The starting design was an 80-residue helical minibinder, modelled with its second and third helices lying against the host attachment protein from Gammaproteobacteria.

Target sequence: MTIWVVAADAARARIFSADTPQGGLREVTDLVHPESRAHARDAASDEPGTTFDRMGQGQHSMGKKVEPKDEEALRFAKELATMLDSARTAGQYDRLYVVASPRFLGVLRDALGESTRKLVAADIDKNLVAHKVEEIRAHLPARL

Starting binder sequence: GSERLRRRFRELSKNFDGKQRRAFFRMLLRAQRELREARENGASEEEIERIKRRYRQFFIIIFGIPPEKAEELVALADSQ

Computed backbone of the complex, before any changes:
């Protein structure tokens, strides 16, 4: 059994492997989406009003009004999902843990193939991508 | 072009099982398609290099391709 752990946000994903269910994590790779980083400072505000102002004022059937940061986050989630789906098909892991903010986690799960989603053993609703590997491990179940 | 790419595919996938070989082939085709479409849409060389870097990482991470071979592979994928 091969276990992978993905810690991600809209700009970065770190992928780890665990050789045993109780063991530590070994970093496999670090994926960066520079375009999301260019917009990260502008994403400090997550005010709901920005999302509903135009929709609530009579624009119910409108074209996509996606902020550049949201477009890049979706693009990164699709890239990450493509990688995770391909790695599953290639037999690189049998079980997956995903650690990400609620917003990015939802986007990523929607982009994953159904077979890959079935291998997700747990989601951890925290953005820990910049944390030390030991801290990320501590937020996961003691037995993976 | 195409002959060199096929030769590299066979060489690099020699010890893959059937699932790995099929996933590798599909990833290679995806890289070719994405690079071709980007160039057809007028993508800058910076955009092309970004796509190449992404697929290079995928080949290394998923299939264990040595970095220099992954670089050659994406270059061949770009040459049609």
């Amino acid at each position: 059994m091969t276990i992978w752990v993905v810690a991600a946000d809209a700009a970065r994903a770190r992928i780890f492997s665990a050789d045993t269910p109780q063991g530590g994590l070994r970093e496999v790779t670090d994926l960066v989406h520079p375009e999301s980083r260019a917009h990260a400072r502008d994403a400090a505000s997550d005010e709901p009003g920005t999302t509903f102002d135009r929709m609530g004022q009579g624009q119910h059937s409108m074209g996509k009004k996606v902020e550049p940061k949201d477009e890049e986050a979706l693009r990164f989630a699709k890239e990450l999902a493509t990688m995770l789906d391909s790695a599953r098909t290639a037999g690189q892991y049998d079980r997956l843990y995903v650690v990400a903010s609620p917003r990015f986690l939802g986007v990523l799960r929607d982009a994953l193939g159904e077979s890959t989603r079935k291998l997700v053993a747990a989601d951890i609703d925290k953005n820990l991508v910049a944390h030390k590997v030991e801290e990320i491990r501590a937020h996961l179940p003691a037995r993976l | 072009g195409s002959e060199r790419l096929r030769r590299r595919f066979r060489e690099l996938s020699k010890n893959f099982d059937g699932k790995q070989r099929r996933a590798f082939f599909r990833m290679l085709l995806r890289a070719q398609r994405e690079l071709r479409e980007a160039r057809e849409n007028g993508a800058s060389e910076e955009e092309i290099e970004r796509i190449k870097r992404r697929y290079r990482q995928f080949f290394i991470i998923i299939f264990g391709i040595p970095p220099e071979k992954a670089e050659e592979l994406v270059a061949l994928a770009d040459s049609q």

Every structure and binding effect described here was predicted by computation, and none was measured.

On the binder's third helix, F58 and I62 rested against target M83, with I62 also reaching S86 and A87 and making a backbone hydrogen bond to Q92. Binder I61 lay on target T29, and binder F63 on A90. Earlier in that helix, R50 and R54 formed salt bridges with target E35 and E79, respectively. From the second helix, Q20 met target A90, A23 met T89 and A90, and R30 met T82. Each round began from the working design, meaning the best one found so far.

## Round 1: position 50

For this binder, R to M at position 50 was predicted to hinder binding. The arginine had paired with target E35, and methionine, though similarly long and flexible, has no charge to offer a glutamate. The variant could not be placed reliably, perhaps for want of that pairing, and the starting design was kept.

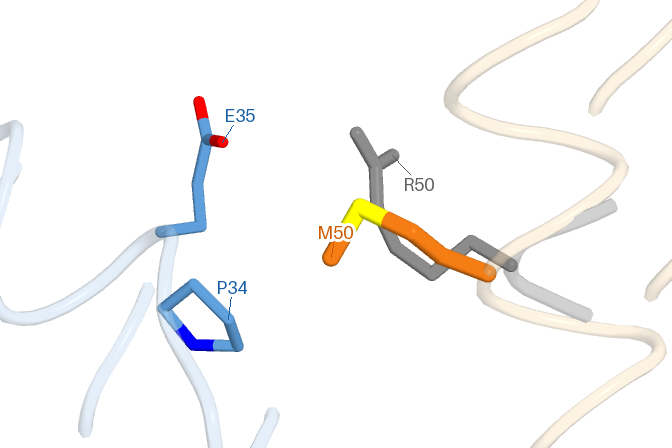
R to M at binder position 50 near target P34 and E35, with the old side chain in gray, the new one in orange and target residues in blue. In every panel, a dashed line is a polar contact in that particular model; the description keeps to bonds found in a majority of the models.

## Round 2: positions 54 and 61

With R to A at position 54 and I to M at position 61 engineered in, the target was expected to find the binder a far looser partner. Alanine could not replace the salt bridge to target E79, while methionine changed the shape offered to T29. No dependable arrangement emerged, and the pair was dropped with the blame unresolved.

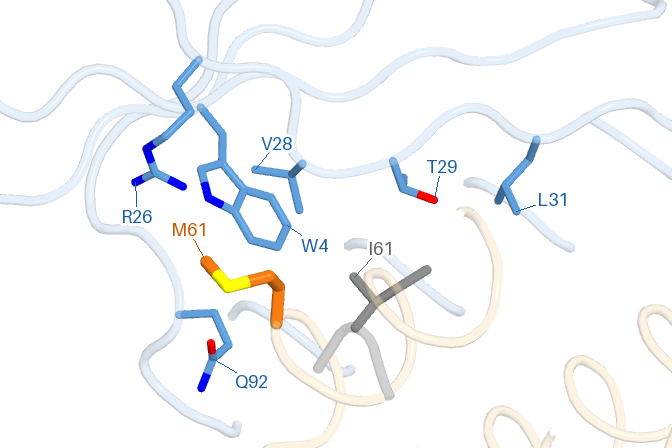
I to M at binder position 61, with target residues including V28, T29 and L31.

## Round 3: positions 54 and 62

Substituting R to V at position 54 and I to F at position 62 yielded a binder predicted to grip far less firmly than the working design. Valine removed the charge facing target E79, and phenylalanine brought a bulky ring where isoleucine had fitted against M83, S86 and A87. Either might explain why the variant had no clear position on the target.

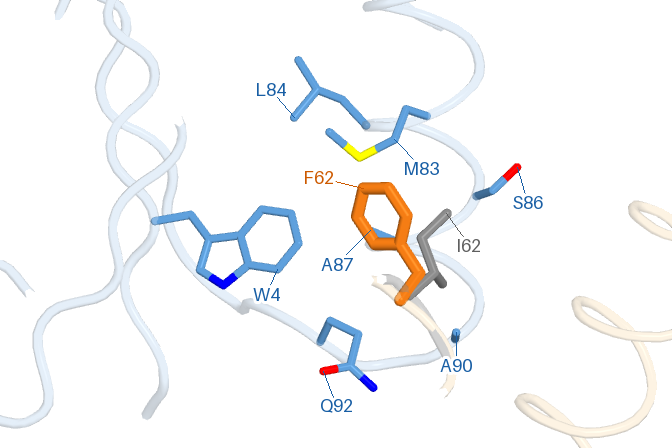
I to F at binder position 62, laid onto the earlier design's pose, with target residues including M83, S86 and A87.

## Round 4: position 24

The substitution F to L at position 24 hindered predicted binding. This second-helix residue had made no consistent contact with the target, so interface contacts did not explain the decline or the variant's uncertain placement. The ring may have supported the binder's own fold.

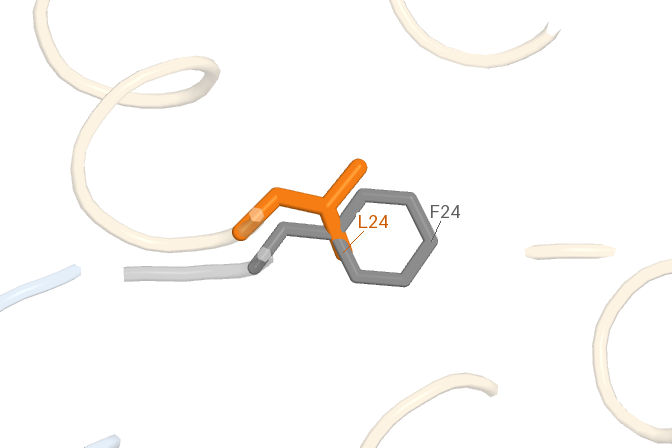
F to L at binder position 24, with no target residue close enough to draw.

## Round 5: positions 20 and 62

With Q to W at position 20 and I to A at position 62, the binder was modelled as a far looser partner. A large ring replaced the glutamine that had touched target A90, and only a methyl group remained of the side chain that had covered M83, S86 and A87. Crowding, lost hydrophobic packing or both may have left it without a settled placement. The starting design still stood.

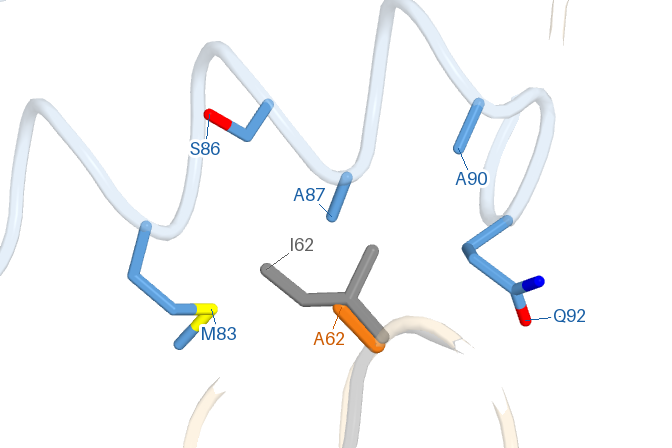
I to A at binder position 62, laid onto the earlier design's pose, near target M83, S86, A87, A90 and Q92.

## Round 6: positions 19 and 50

Together, K to R at position 19 and R to Y at position 50 yielded a binder predicted to grip far more firmly, and it became the working design. Where the lysine had only grazed target T89, R19 lay against A90 and G91. Position 50 gave up its salt bridge to target E35, but the tyrosine packed against P34, R37, R75 and E79 and hydrogen-bonded to E79. The binder shifted, and its E47 gained salt bridges to target R37 and R75.

Tyrosine plausibly suited this patch because its ring can lie against proline and the long arms of charged residues while its hydroxyl bonds to a carboxylate. Methionine had offered neither ring nor hydroxyl. This round alone, however, could not divide the credit between the substitutions.

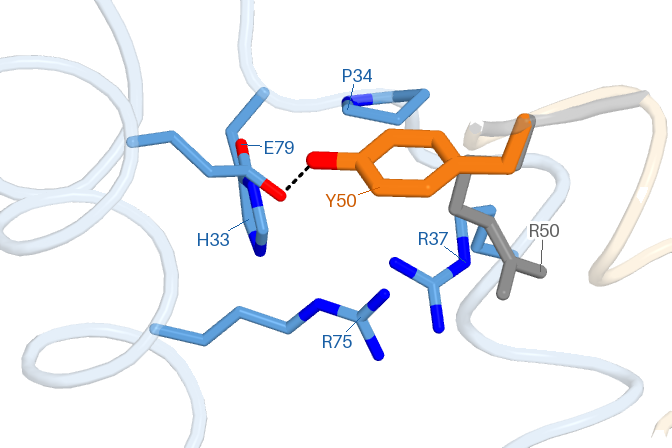
R to Y at binder position 50, with the old binder laid onto the new pose, near target H33, P34, R37, R75 and E79.

## Round 7: position 62

For this binder, I to T at position 62 was predicted to hinder binding severely. Threonine branches like isoleucine but is smaller and polar, probably a poor match for the largely nonpolar surface around target M83 and A87. The variant lacked a reliable placement, and this single substitution pointed directly to the importance of I62.

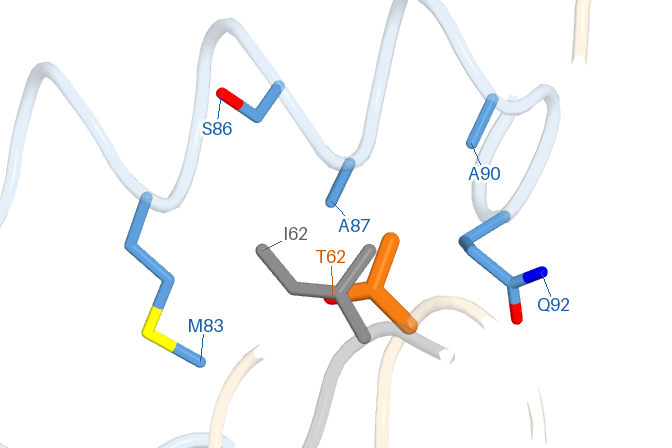
I to T at binder position 62, near target M83, S86, A87, A90 and Q92.

## Round 8: position 54

With R to M at position 54 built in, the target was expected to find the binder a much looser partner. Methionine still touched target E79 but could not form the salt bridge. The binder shifted: its Y50 lost both packing and hydrogen bonding with E79, its E47 parted from target R75, and its E34 brought a negative charge close to E79. The arginine therefore seemed to help hold a wider polar network in register, and it was retained.

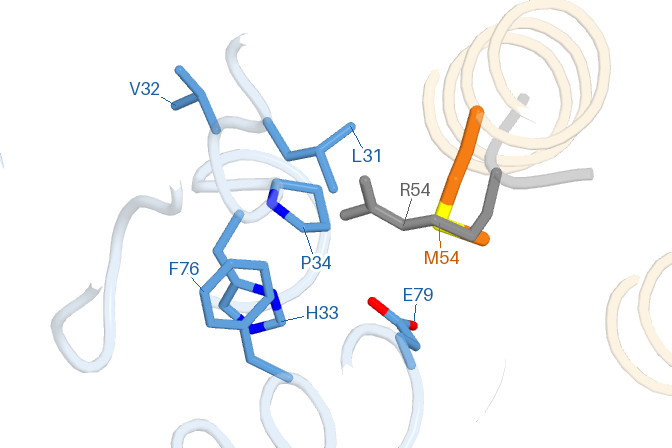
R to M at binder position 54, with target residues including L31, V32 and E79.

## Round 9: positions 20 and 50

Combining Q to R at position 20 with Y to I at position 50 gave a far weaker predicted grip than the working design had. Binder Q20 had only brushed target A90 and Q92, whereas Y50 had been closely engaged with P34, R37, R75 and E79. Losing tyrosine was the likelier reason that no trustworthy complex emerged, though the added charge could also have mattered.

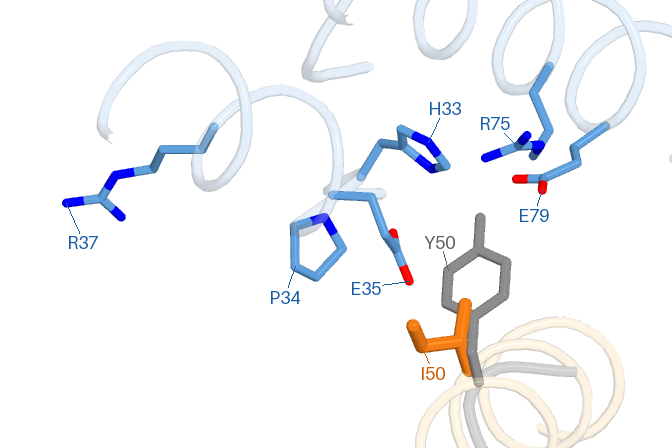
Y to I at binder position 50, with target residues including P34, R37, R75 and E79.

## Round 10: position 50

On its own, Y to E at position 50 greatly hindered computed binding. Glutamate might seem a natural partner for target R37 and R75, but it ended up near the like-charged E35. The tyrosine's packing and hydrogen bond disappeared, as did the salt bridges from binder E47 to those arginines. Repulsion probably compounded the loss of the ring, and Y50 stayed.

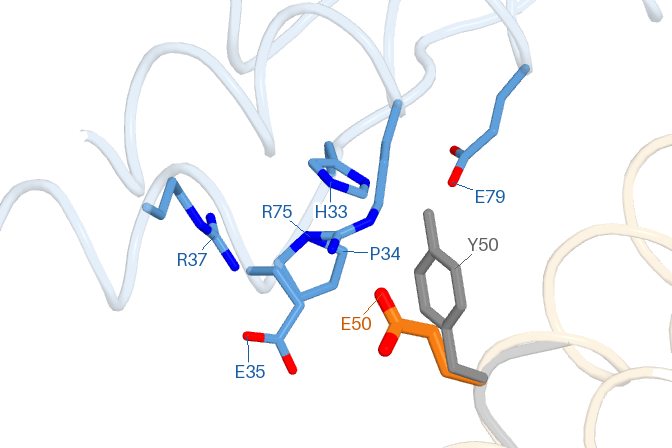
Y to E at binder position 50, with target residues including E35, R37 and R75.

## Round 11: position 61

With I to V at position 61 engineered in, the target was predicted to find the binder a far tighter partner, and the substitution was carried forward. Despite being one carbon smaller, valine kept the contact with target T29 and added M83. Binder R54 came to rest on target L31, and binder Q57 gained hydrogen bonds to T29 and the backbone of D30. Trimming the side chain may have let the helix settle more snugly against this target strand.

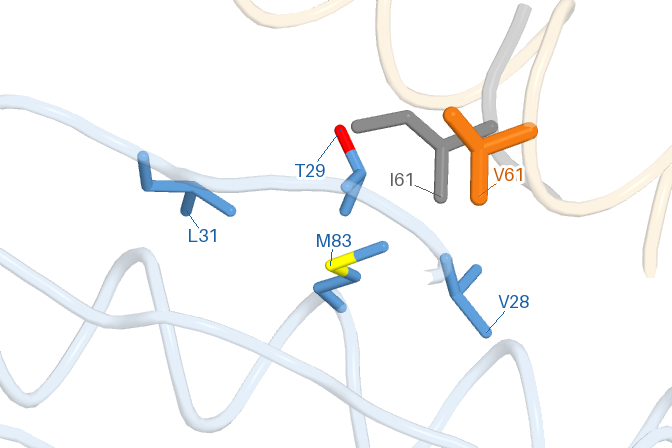
I to V at binder position 61, near target V28, T29, L31 and M83.

## Round 12: positions 61 and 62

Substituting V to H at position 61 and I to W at position 62 yielded a binder expected to grip far less firmly. Compact aliphatic side chains had fitted against target T29, M83, S86 and A87, and adjacent rings were probably too bulky for that space. The variant had no well-defined placement, and the separate effects remained unknown.

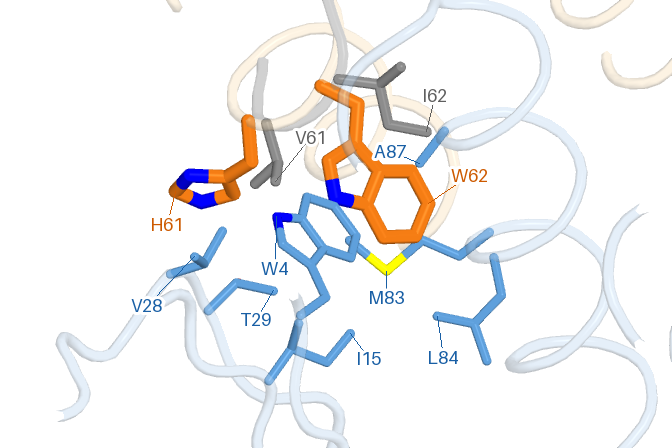
V to H at binder position 61 and I to W at position 62, laid onto the earlier design's pose, with target residues including T29, M83 and A87.

## Round 13: position 27

For this binder, M to L at position 27 was predicted to help binding, and it joined the working design. Both residues only skimmed target T82 and S86, so their direct contacts did not explain the gain. Binder F58, however, newly packed against T82. The less flexible leucine may have acted indirectly by steadying nearby side chains.

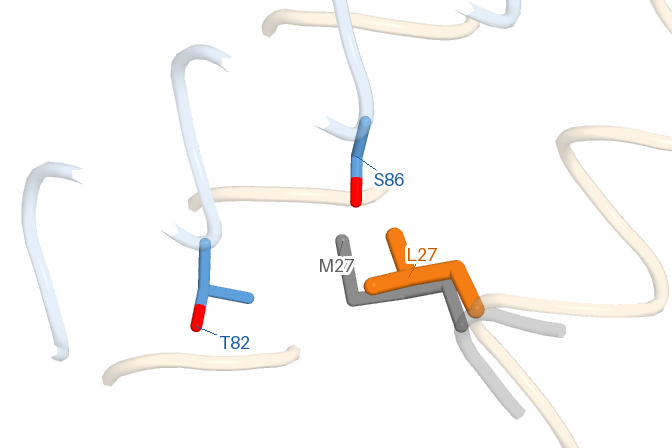
M to L at binder position 27, beside target T82 and S86.

## Round 14: position 27

With L to F at position 27, the binder became a far looser partner in the prediction. The ring made fuller contact with target S86, and binder F58 gained contact with L31, but target T82 lost both the packing of F58 and a hydrogen bond from binder R30. Phenylalanine apparently made room for itself at its neighbours' expense, so leucine was kept.

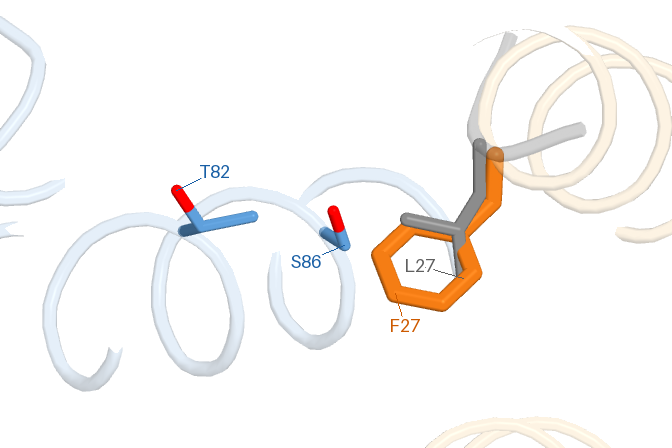
L to F at binder position 27, beside target T82 and S86.

## Round 15: position 80

Changing Q to S at position 80 yielded a binder predicted to grip about as firmly as the working design. Neither residue, at the very end of the chain, engaged the target consistently. Binder L27 packed more fully against target S86 without evident benefit, and the substitution was not adopted.

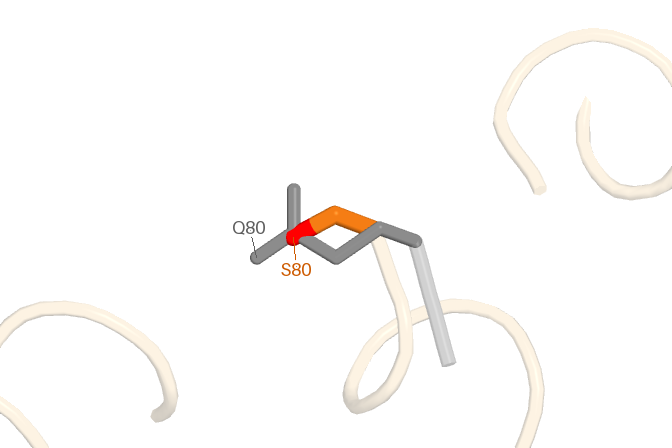
Q to S at binder position 80, with no target residue near enough to show.

## Round 16: position 19

The substitution R to N at position 19 was computed to be roughly binding-neutral. Arginine had hydrogen-bonded to the backbone of target R88 and T89 and lain against A90 and G91, while asparagine merely grazed T89 and A90. Relief of repulsion from target R88, or a new contact between binder F58 and target L31, may have offset the loss. R19 stayed, but the result hinted that tyrosine had mattered more in round 6.

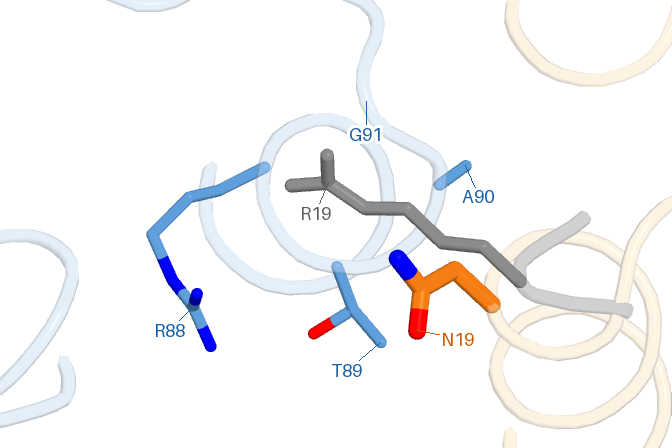
R to N at binder position 19, near target R88, T89, A90 and G91.

## Round 17: positions 58 and 61

With F to I at position 58 and V to S at position 61, the target was expected to find the binder a far looser partner. Isoleucine preserved contact with target T82 and M83, but the small, polar serine scarcely reached T29 and M83. The binder shifted, and although its R54 gained packing against target E79, the hydrogen bonds from binder R30 to T82 and binder Y50 to E79 were lost. Thinner hydrophobic packing was a plausible cause, to which either substitution could have contributed.

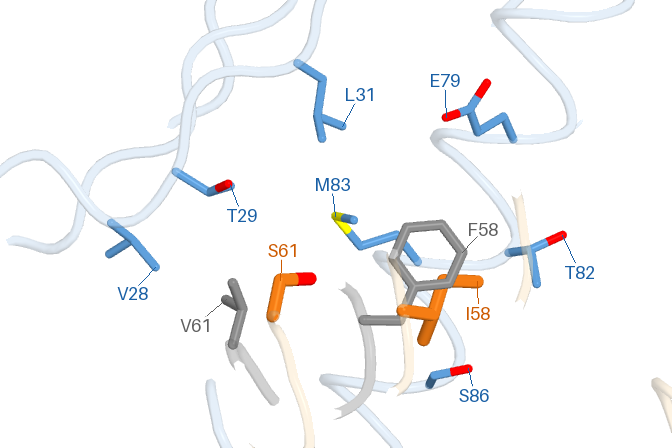
F to I at binder position 58 and V to S at position 61, with target residues including T29, T82 and M83.

## Round 18: positions 19 and 58

Pairing R to Y at position 19 with F to E at position 58 produced a far weaker predicted grip, and neither was kept. The variant could not be positioned with any certainty. Putting a charge where phenylalanine had covered target T82 and M83 was probably costly, since burying a carboxylate strips away its water. Tyrosine might also have fitted poorly beside target A90 and G91.

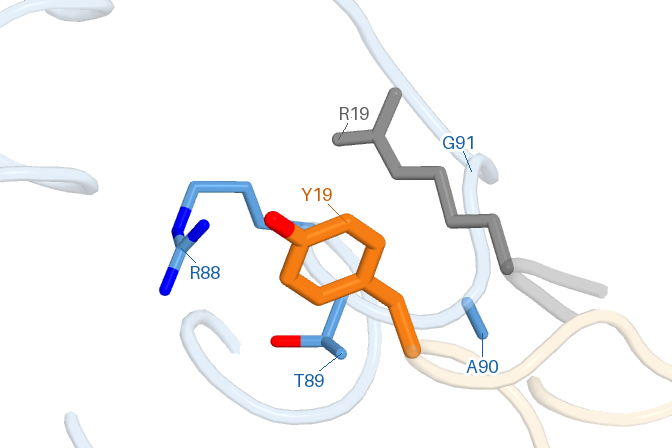
R to Y at binder position 19, near target R88, T89, A90 and G91.

## The resulting design and its lessons

The best design overall came from round 13: GSERLRRRFRELSKNFDGRQRRAFFRLLLRAQRELREARENGASEEEIEYIKRRYRQFFIVIFGIPPEKAEELVALADSQ

It carried K to R at position 19, M to L at position 27, R to Y at position 50 and I to V at position 61. Its modelled interface was well defined, and its predicted binding was far better than that of the starting design.

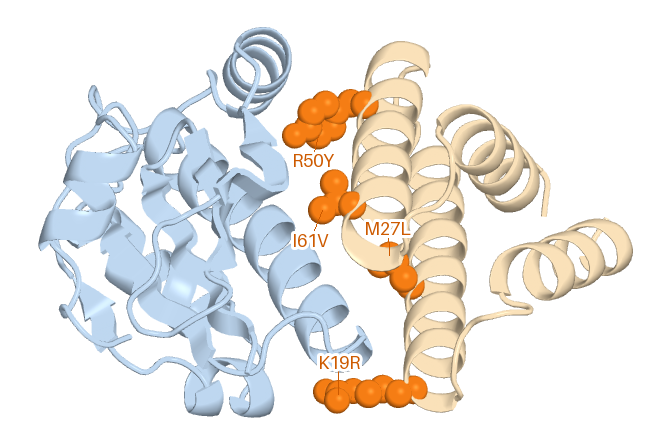
The whole final complex, with the target in pale blue, the binder in pale orange and the side chains that differ from the start as orange spheres.

The predictions favored a closely fitted hydrophobic patch around target M83, made from binder F58, a small branched V61 and I62. Beside it, they favored tyrosine at position 50 to pack against target P34 and R37 and hydrogen-bond to E79, and arginine at position 54 to pair with E79 and reach L31 and the backbone of V32. Supporting polar contacts ran from binder Q57 to target T29 and D30, binder E47 to R37, and binder R30 to T82, though none of these binder residues was varied. At the rim, leucine suited position 27 best of those tried, while position 19 tolerated asparagine and position 80 tolerated serine.

The predictions argued against removing the charge at position 54, placing an acid at 50, a small polar residue at 62 or a bulky ring at 27, and trading F24 for leucine. Rings at 61 or 62, alanine at 62, serine at 61, and isoleucine or glutamate at 58 also appeared in much poorer variants, though only alongside other substitutions. Overall, the predictions favored nonpolar side chains sized to fit around target M83, with the polar network around target E79 kept intact.